# A nanobody against a DUF3024 domain-containing protein

The starting design is a 113-residue nanobody (VHH) that rests all three CDR loops against a DUF3024 domain-containing protein from Gammaproteobacteria. All structures and binding outcomes here are computed, not measured.

Target sequence: MTVSKLEEMSDRIELAHQRVQKDFQDINPVVGLSRKMRDIGYDVDVIMIDCHSTKRRIILLLHDDSPNTVRYQFAFLDKDPGDQYEDISHQELSEQMLYDWMVSYFSKTNL

Starting nanobody: QVQLQESGGGLVQAGGSLRLSCAASGNSELSYIMGWYRQAPGKEREFVAAIYSGGKPVYADSVKGRFTISRDNAKNTVYLQMNSLKPEDTAVYYCASIITGYWGQGTQVTVSS

Predicted starting complex, target first:
Amino acid sequence: MTVSKLEEMSDRIELAHQRVQKDFQDINPVVGLSRKMRDIGYDVDVIMIDCHSTKRRIILLLHDDSPNTVRYQFAFLDKDPGDQYEDISHQELSEQMLYDWMVSYFSKTNL
Amino acid sequence: QVQLQESGGGLVQAGGSLRLSCAASGNSELSYIMGWYRQAPGKEREFVAAIYSGGKPVYADSVKGRFTISRDNAKNTVYLQMNSLKPEDTAVYYCASIITGYWGQGTQVTVSS
């Protein structure tokens, strides 16, 4: 009703991000939201979580037509991500899972 | 690194047709959302059409009913069929991977009256 799927996901990402910054001083990703796909006629929001030190990016797509599903990809800042998206339940993608994704994907000390 | 290469541009009379192609040479797959933009001299780049791998295409109002975007994932290619061309369609047309903002070099389309 008043709380959107985007707001719920954004809140989880913010909390996970704060925890990652407290636990790991070398992991400081930048979170961006784009609603500009709507300007061209696609009802989808794009969230990008970018780690500049590892050049890695997590992409989340929230489609209005599938509000209970999040499409995601573990990608790179310097490469076109292609079409290799996975699906996860919106409800299943918790703050803790986002924390684990950021720690796992952005914490590559042997890069 | 991905490179998008457009082809199929040229000079055509008003009312004519052209088919543009866009091939991804550094990537075995097209990205999830591919599209076409165009830029006329002295104007900002504008959206033309987009298509995602599993969804229906979208078009700018100025080209609806005249232009058709399609993709062939096996050939790693996106197409723009342009029919009923008008002089105002004259522009450099760019293929794009829209989510991440990668662009091709562009292909010139010139529509003479």

Numbering runs sequentially along each chain, without an antibody scheme. The binder's CDR2 gathers around target Tyr42. In CDR1, binder Tyr32 lies against target Leu61, His63, Arg71 and Tyr85, while CDR3 spans target Met37, Leu61 and the loop around Asp80. Each candidate makes changes to the current lead, initially this design, and is compared with it.

## Candidate 1: p.Tyr52Leu and p.Ile98Leu

Leucine replaces binder Tyr52, which leans on target Tyr42 and hydrogen-bonds to it through the backbone, and Ile98, which contacts target Met37 and Ile40. Against the starting design, the pair likely wins on binding by a wide margin and becomes the current lead. Leu52 keeps both interactions, while Leu98 retains only Met37. Better nonpolar fit is plausible, but the contacts do not explain the gain.

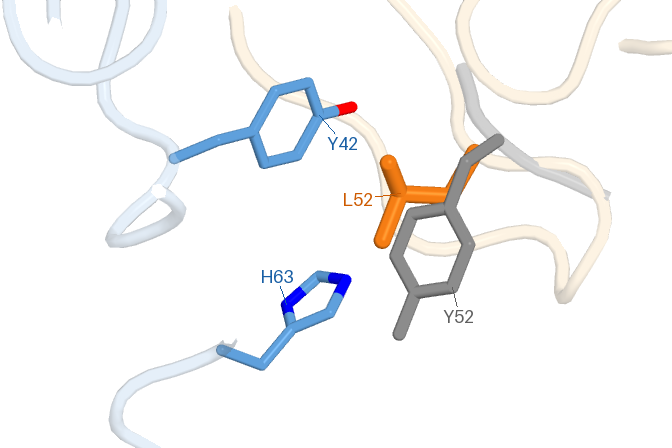
The p.Tyr52Leu change beside target Tyr42 and His63, with the old side chain gray, the new one orange and target residues blue. In every panel, a dashed line is a polar contact in that particular model; the discussion ignores those that don't recur across predictions.

## Candidate 2: p.Ala50Val and p.Pro57Met

Binder Ala50, which nestles against target Tyr42 and bonds to it through the backbone, becomes valine. Pro57, which only grazes that tyrosine, becomes methionine. Owing to these changes, the complex is predicted to weaken sharply. No reliable pose emerges. Valine may crowd Tyr42, or losing proline may loosen CDR2.

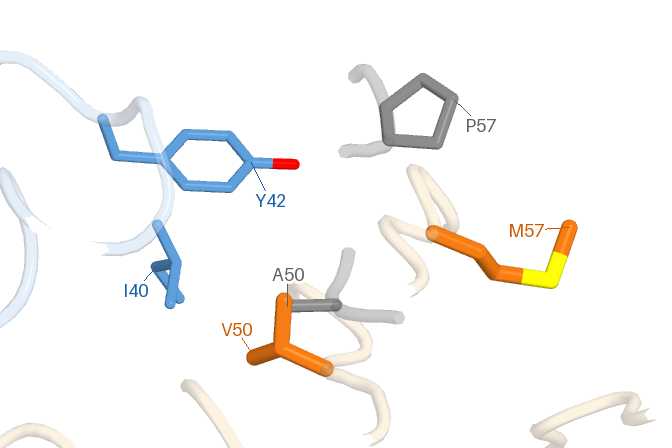
The p.Ala50Val and p.Pro57Met changes with target Ile40 and Tyr42.

## Candidate 3: p.Ala50Thr and p.Thr100Leu

Threonine replaces binder Ala50 beside target Tyr42, and leucine replaces Thr100, which hydrogen-bonds to target Asp80 and contacts Pro81. In this variant, the modelled bond with the target is far weaker than in the current lead. Its placement is uncertain. Threonine branches like valine, again suggesting crowding at position 50, though Leu100 may contribute.

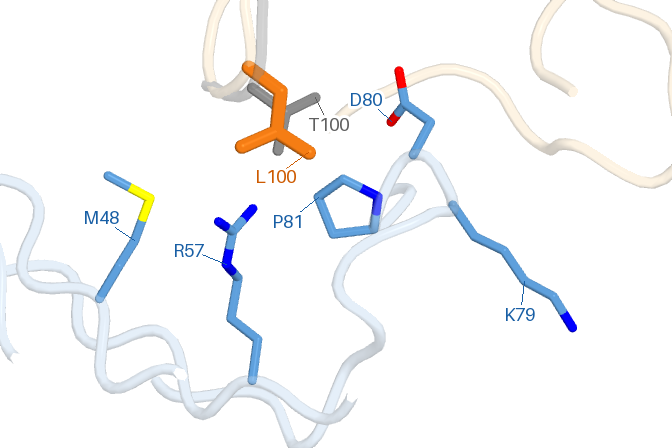
The p.Thr100Leu change near target Lys79, Asp80 and Pro81.

## Candidate 4: p.Ser31His and p.Val58Trp

Binder Ser31, which skims target Asp80, Gly82 and Asp83, becomes histidine. Val58, resting on target Gly41 and Tyr42, becomes tryptophan. Per the calculation, the pair appears to compromise binding severely. The nanobody finds no convincing position. Both changes add rings close to target loops, so either may be too bulky.

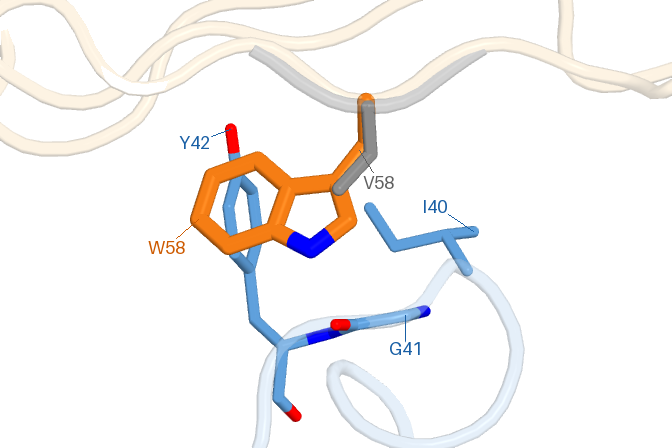
The p.Val58Trp change, laid onto the earlier pose, with target Ile40, Gly41 and Tyr42.

## Candidate 5: p.Thr100Gln and p.Tyr102Ser

Glutamine replaces binder Thr100, the partner of target Asp80 and Pro81, and serine replaces Tyr102, which here only brushes Asp80. Engineered into the current lead, these changes are expected to preserve binding, and the lead stays. Gln100 keeps Pro81 and bonds to the backbone of target Lys79 instead of Asp80. Ser102 remains peripheral, and binder Gln1 gains a backbone bond with target Asp78. This edge seems to accept alternative polar arrangements.

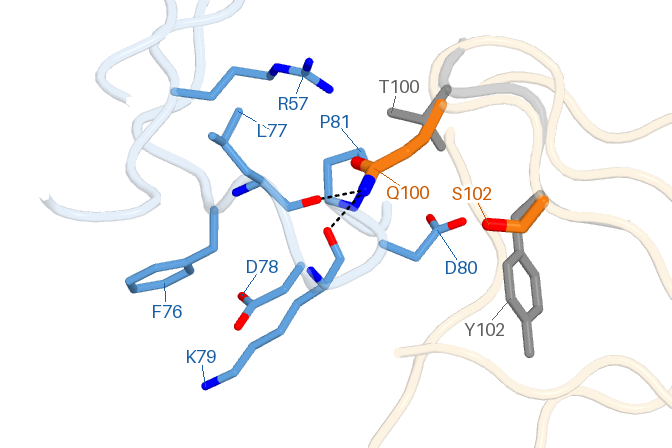
The p.Thr100Gln and p.Tyr102Ser changes along target Asp78, Lys79, Asp80 and Pro81.

## Candidate 6: p.Ser28Asp and p.Glu29Thr

Binder Ser28, which has no steady partner, becomes aspartate. Glu29, which touches and hydrogen-bonds to target Gln84, becomes threonine. Against the current lead, the pair likely wins on binding and is carried forward. Asp28 stays unengaged, but Thr29 bonds to both the backbone and side chain of target Asp83, and binder Leu30 gains a backbone bond there. A short, neutral hydroxyl side chain plausibly suits this acidic loop better than glutamate.

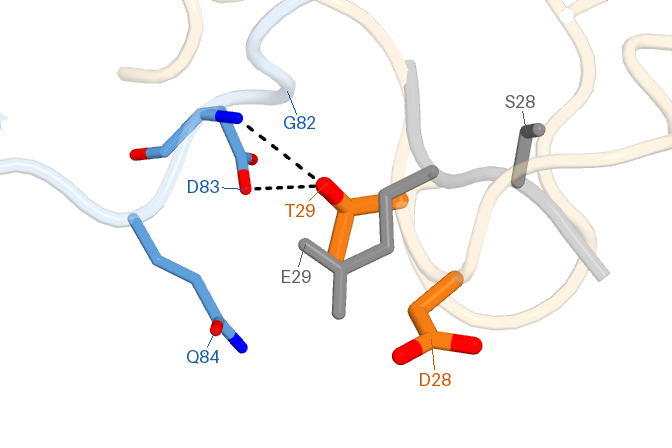
The p.Ser28Asp and p.Glu29Thr changes near target Gly82, Asp83 and Gln84.

## Candidate 7: p.Leu52Phe and p.Leu98Ile

Binder Leu52, against target Tyr42, becomes phenylalanine, and Leu98, against target Met37, reverts to isoleucine. Owing to these changes, the computed complex weakens greatly. No dependable pose is found. The pair nearly reverses candidate 1, supporting leucine at one or both sites without showing which matters.

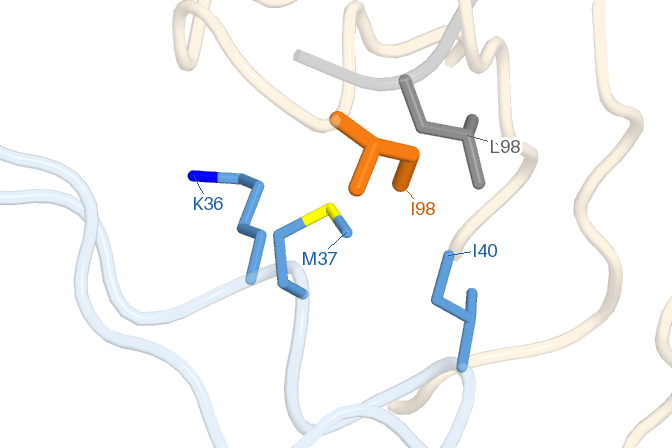
The p.Leu98Ile change near target Lys36, Met37 and Ile40.

## Candidate 8: p.Tyr32Glu and p.Ser97Asn

Glutamate replaces binder Tyr32, which contacts target Leu61, His63, Asp83 and Tyr85, hydrogen-bonds to His63 and Arg71, and pairs backbones with Gly82. Asparagine replaces Ser97, which bonds to target Asp80. In this variant, the predicted bond with the target is much weaker than in the current lead. The pose is unresolved. Glutamate probably cannot substitute for a ring on this partly nonpolar patch, and Asn97 may also interfere.

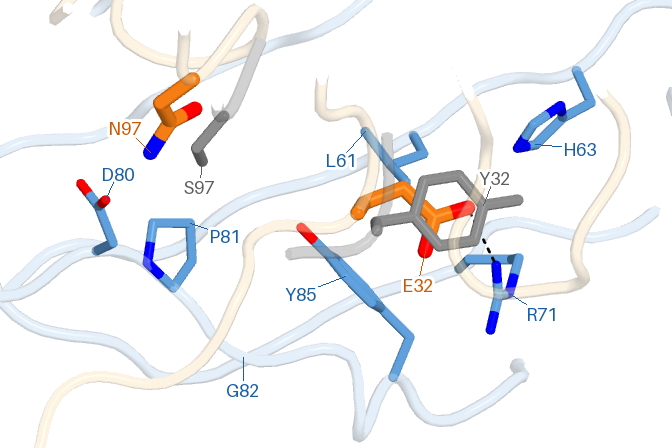
The p.Tyr32Glu and p.Ser97Asn changes among target Leu61, His63, Arg71, Asp80 and Tyr85.

## Candidate 9: p.Leu30Ser and p.Leu52Gln

Binder Leu30, backbone-bonded to target Asp83, becomes serine, and Leu52, beside target Tyr42, becomes glutamine. Per the calculation, the pair appears to compromise binding. Ser30 loses the backbone bond. Gln52 keeps its contacts, but binder Ala50 no longer rests on Tyr42. New contacts with target Asp80, Val46 and Leu77 seemingly fail to offset looser seating of CDR1 and CDR2.

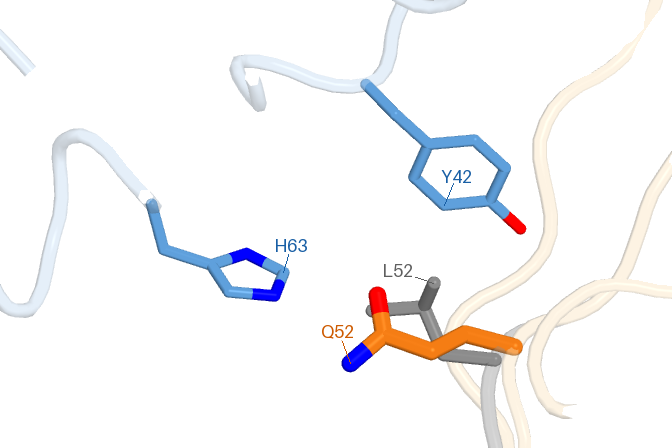
The p.Leu52Gln change beside target Tyr42 and His63.

## Candidate 10: p.Leu30Gly and p.Val58Thr

Glycine replaces binder Leu30 at target Asp83, and threonine replaces Val58, which now covers target Ile40, Gly41 and Tyr42. Engineered into the current lead, these changes are predicted to loosen binding. Gly30 keeps its backbone bond, and Thr58 trades nonpolar contact with Ile40 for a bond to its backbone. Target Asp80 switches from binder Thr100 to Ser31. Added flexibility or lost hydrophobic contact could be responsible.

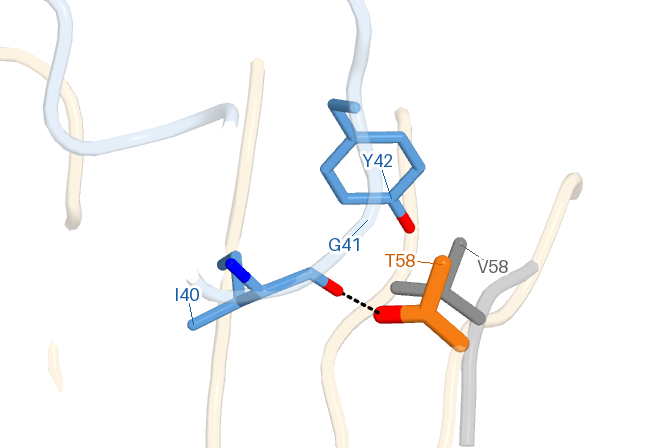
The p.Val58Thr change with target Ile40, Gly41 and Tyr42.

## Candidate 11: p.Leu52Val and p.Ser53Ala

Binder Leu52, against target Tyr42, shortens to valine. Ser53, which touches and hydrogen-bonds to target Asp83, becomes alanine. Against the current lead, the pair likely loses heavily on binding. Val52 still meets Tyr42, but Ala53 has no hydroxyl to offer Asp83. Binder Ala50 also slips off Tyr42, and Val58 off target Gly41, suggesting that CDR2 sits less snugly.

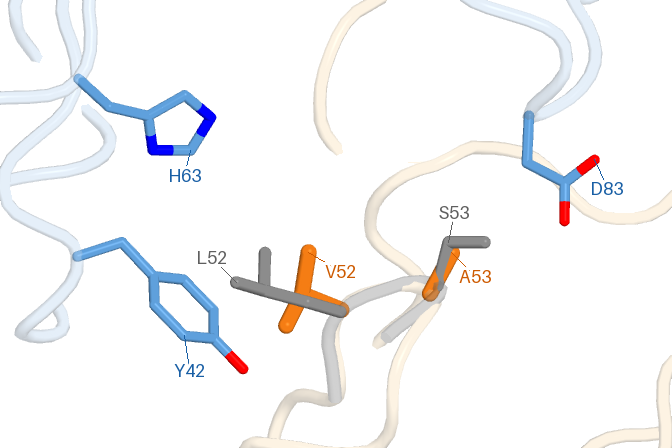
The p.Leu52Val and p.Ser53Ala changes with target Tyr42, His63 and Asp83.

## Candidate 12: p.Tyr32Phe and p.Ser97Arg

Phenylalanine replaces binder Tyr32, removing the hydroxyl that reaches target His63 and Arg71. Arginine replaces Ser97 beside target Asp80. Owing to these changes, the complex is expected to weaken drastically. No trustworthy pose results. The ring alone may be insufficient, or arginine may be too large despite its complementary charge.

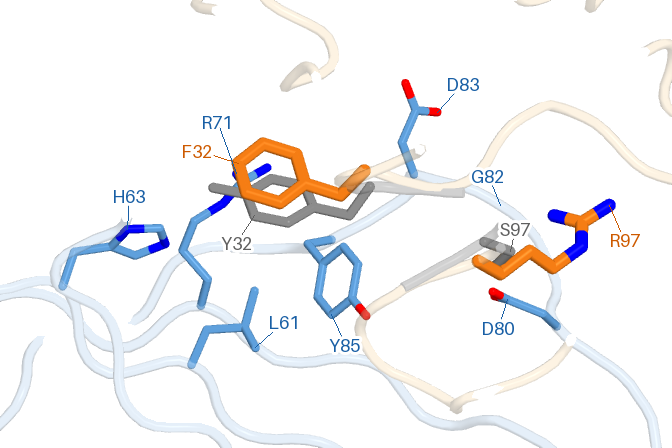
The p.Tyr32Phe and p.Ser97Arg changes near target His63, Arg71, Asp80 and Tyr85.

## Candidate 13: p.Leu52Met and p.Lys56Leu

Binder Leu52 becomes methionine and Lys56 becomes leucine; both originals bond to target Tyr42 through the backbone, and Leu52 also leans on it. In this variant, the computed bond with the target is about as strong as in the current lead, which stays. The backbone bonds persist. Met52 also reaches target His63, Leu56 contacts Tyr42, and binder Ile99 meets target Val46. Binder Val58 loses target Ile40 and Gly41, and Tyr102 loses Lys79, so gains and losses may cancel.

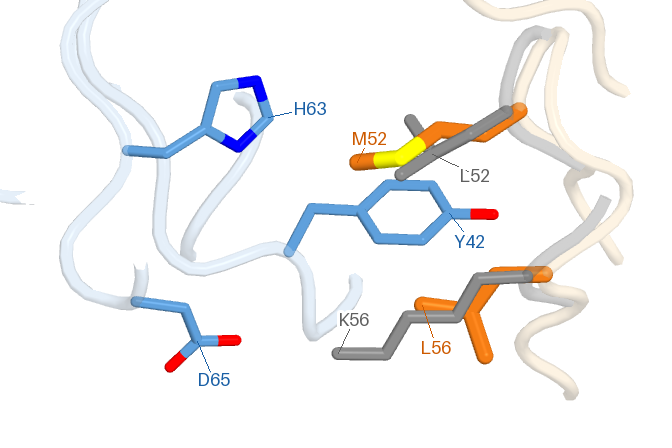
The p.Leu52Met and p.Lys56Leu changes with target Tyr42, His63 and Asp65.

## Candidate 14: p.Ser31Gly and p.Thr100Gly

Glycine replaces binder Ser31, which skims target Asp80, Gly82 and Asp83, and Thr100, which bonds to Asp80 and contacts Pro81. Per the calculation, the pair appears to boost binding and becomes the current lead. Both glycines make only glancing contact, and Thr100's hydrogen bond is gone. The contacts do not explain the gain, though glycine may let the loops settle more easily around the target.

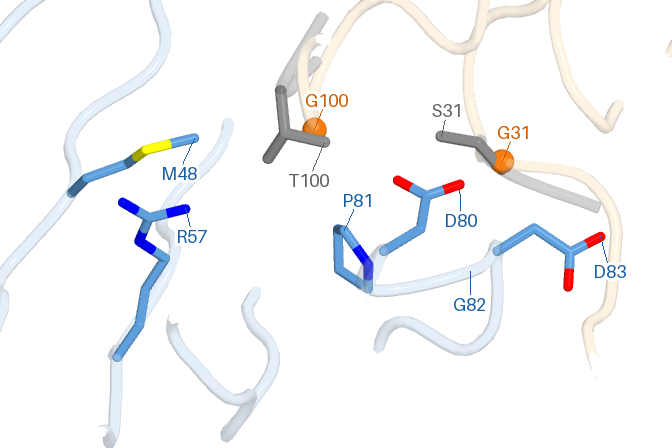
The p.Ser31Gly and p.Thr100Gly changes near target Asp80, Pro81, Gly82 and Asp83.

## Candidate 15: p.Tyr32Asn and p.Ala50Gly

Binder Tyr32, spanning target Leu61, His63, Arg71 and Tyr85, becomes asparagine. Ala50, against target Tyr42, becomes glycine. Engineered into the current lead, these changes are predicted to loosen binding greatly. Asn32 bonds to target Gly82 and Asp83 and retains Tyr85, but loses the other three. Gly50 keeps only its backbone bond. Asp83 loses its bond to binder Leu30 and its salt bridge to the binder's own Arg71. Although binder Ile99 gains Leu61, both sites probably end up underfilled.

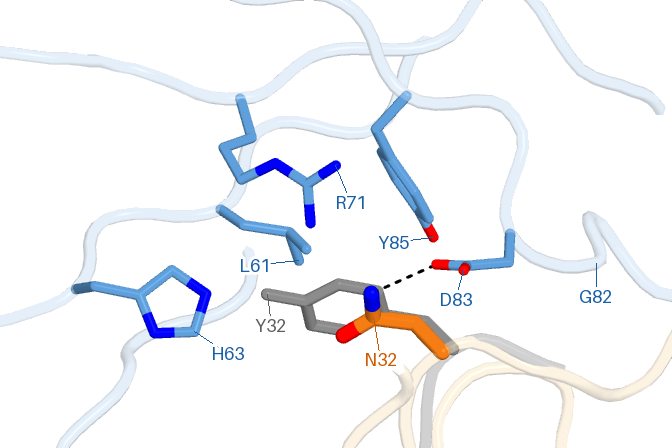
The p.Tyr32Asn change among target Leu61, His63, Arg71, Asp83 and Tyr85.

## Candidate 16: p.Tyr32Arg and p.Ser53Gly

Arginine replaces binder Tyr32 beside target His63 and Arg71, and glycine replaces Ser53, which bonds to target Asp83. Against the current lead, the pair likely loses on binding by a wide margin. The binding position is indeterminate. Arg32 could be repelled by target Arg71, while Gly53 removes a hydroxyl suited to aspartate.

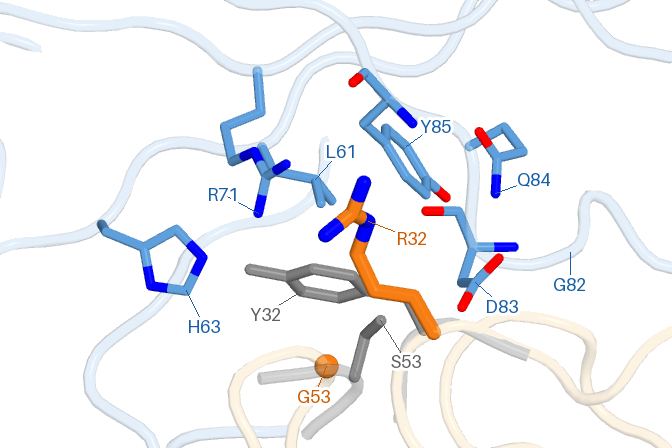
The p.Tyr32Arg and p.Ser53Gly changes, laid onto the earlier pose, with target His63, Arg71 and Asp83.

## Candidate 17: p.Tyr32Asn and p.Ile99Met

Binder Tyr32, on the target patch around His63, again becomes asparagine. Ile99, which contacts target Val46, becomes methionine. Owing to these changes, the modelled complex weakens. The nanobody adopts a different pose, with Asn32 just grazing target Pro81 and Met99 lying against target Met37, Val46 and Met48. Flexible methionine may suit that hydrophobic surface without making up for the tyrosine.

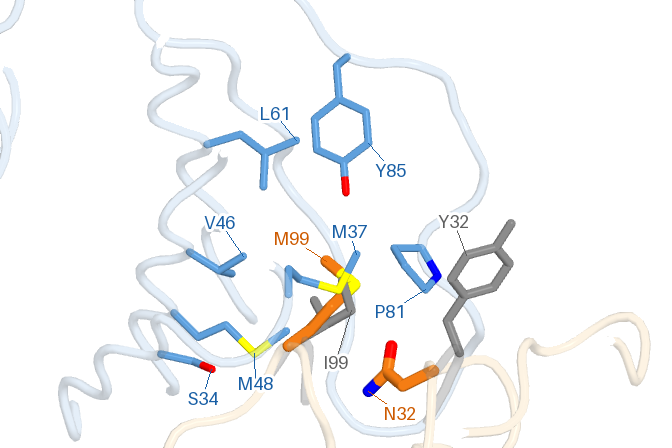
The p.Tyr32Asn and p.Ile99Met changes, with the old binder laid onto the new pose, near target Met37, Val46, Met48 and Pro81.

## Candidate 18: p.Leu52Gly and p.Ile99Tyr

Glycine replaces binder Leu52 at target Tyr42, and tyrosine replaces Ile99 at target Val46. In this variant, the expected bond with the target is far weaker than in the current lead. No pose can be assigned with confidence. Glycine may leave Tyr42 uncovered, and tyrosine may overfill the space near Val46.

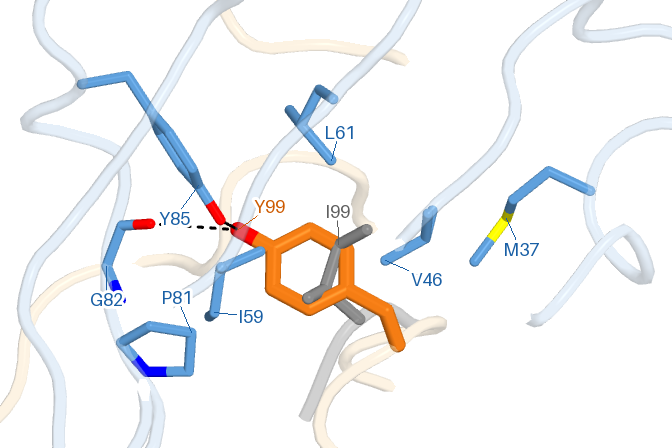
The p.Ile99Tyr change among target Met37, Val46, Ile59 and Leu61.

## Candidate 19: p.Tyr32His and p.Leu52Ser

Binder Tyr32, which reaches target Leu61, His63, Arg71 and Tyr85, becomes histidine. Leu52, against target Tyr42, becomes serine. Per the calculation, the pair appears to compromise binding severely. Ser52 still meets Tyr42, but His32 engages only target Gly82 and Asp83. Binder Ile99 gains Leu61, while Asp83 loses interactions with binder Leu30, Ser53 and Arg71. Histidine seems too short to do tyrosine's job, though Ser52 may share the cost.

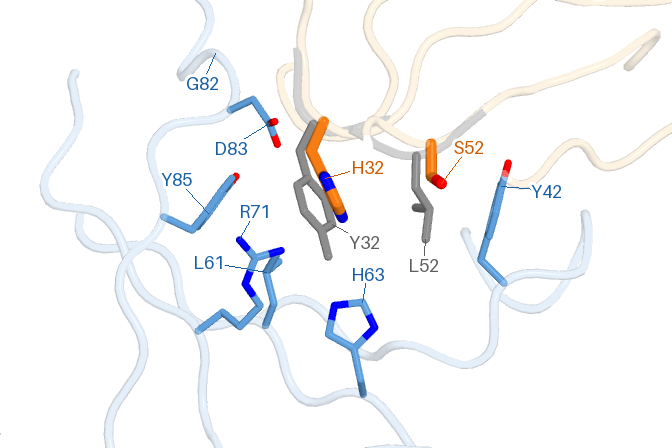
The p.Tyr32His and p.Leu52Ser changes with target Tyr42, His63, Arg71, Asp83 and Tyr85.

## The resulting design

Candidate 14 is the best overall, carrying p.Ser28Asp, p.Glu29Thr, p.Ser31Gly, p.Tyr52Leu, p.Ile98Leu and p.Thr100Gly. Its interface is confidently modelled, and its predicted binding is far better than the starting design's.

Final sequence: QVQLQESGGGLVQAGGSLRLSCAASGNDTLGYIMGWYRQAPGKEREFVAAILSGGKPVYADSVKGRFTISRDNAKNTVYLQMNSLKPEDTAVYYCASLIGGYWGQGTQVTVSS

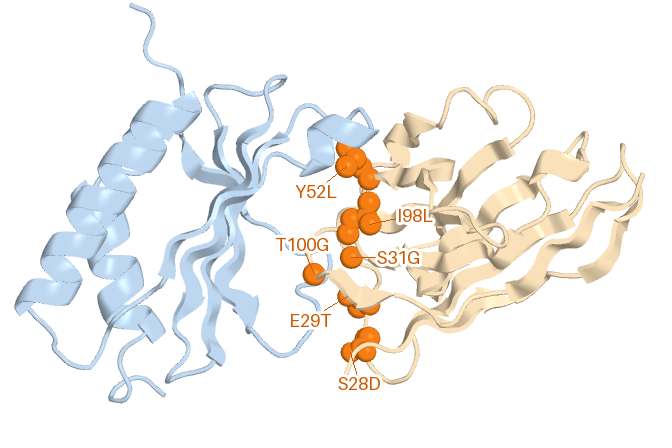
The whole final complex, with the target pale blue, the binder pale orange and side chains that differ from the start as orange spheres.

## What this target wants

Every candidate pairs changes, so preferences at single positions are inferences. The predictions favor tyrosine at binder position 32, its ring against target Leu61, His63 and Tyr85 and its hydroxyl bonded to target His63 and Arg71. Every candidate replacing it falls behind.

Around target Tyr42, they favor backbone bonds from binder positions 50, 51, 52 and 56, supported by nonpolar side chains: small Ala50, medium-sized Leu52 (methionine seems tolerable), Ile33 and Val58. Binder Phe47, Leu98 and Ile99 cover the hydrophobic target residues Ile40, Met37 and Val46, respectively.

At the target's acidic loop, they favor small hydroxyl-bearing partners, binder Ser53 for Asp83 and Ser97 for Asp80, with Asp83 also held by the backbone of binder Leu30 and a salt bridge from binder Arg71. Threonine at binder position 29 and glycines at 31 and 100 appear to suit this region.

On the binder, the predictions argue against branching at 50, aromatic or small residues at 52, bulky rings at 31, 58 or 99, longer side chains at 97, and losing Leu30 or the Ser53 hydroxyl.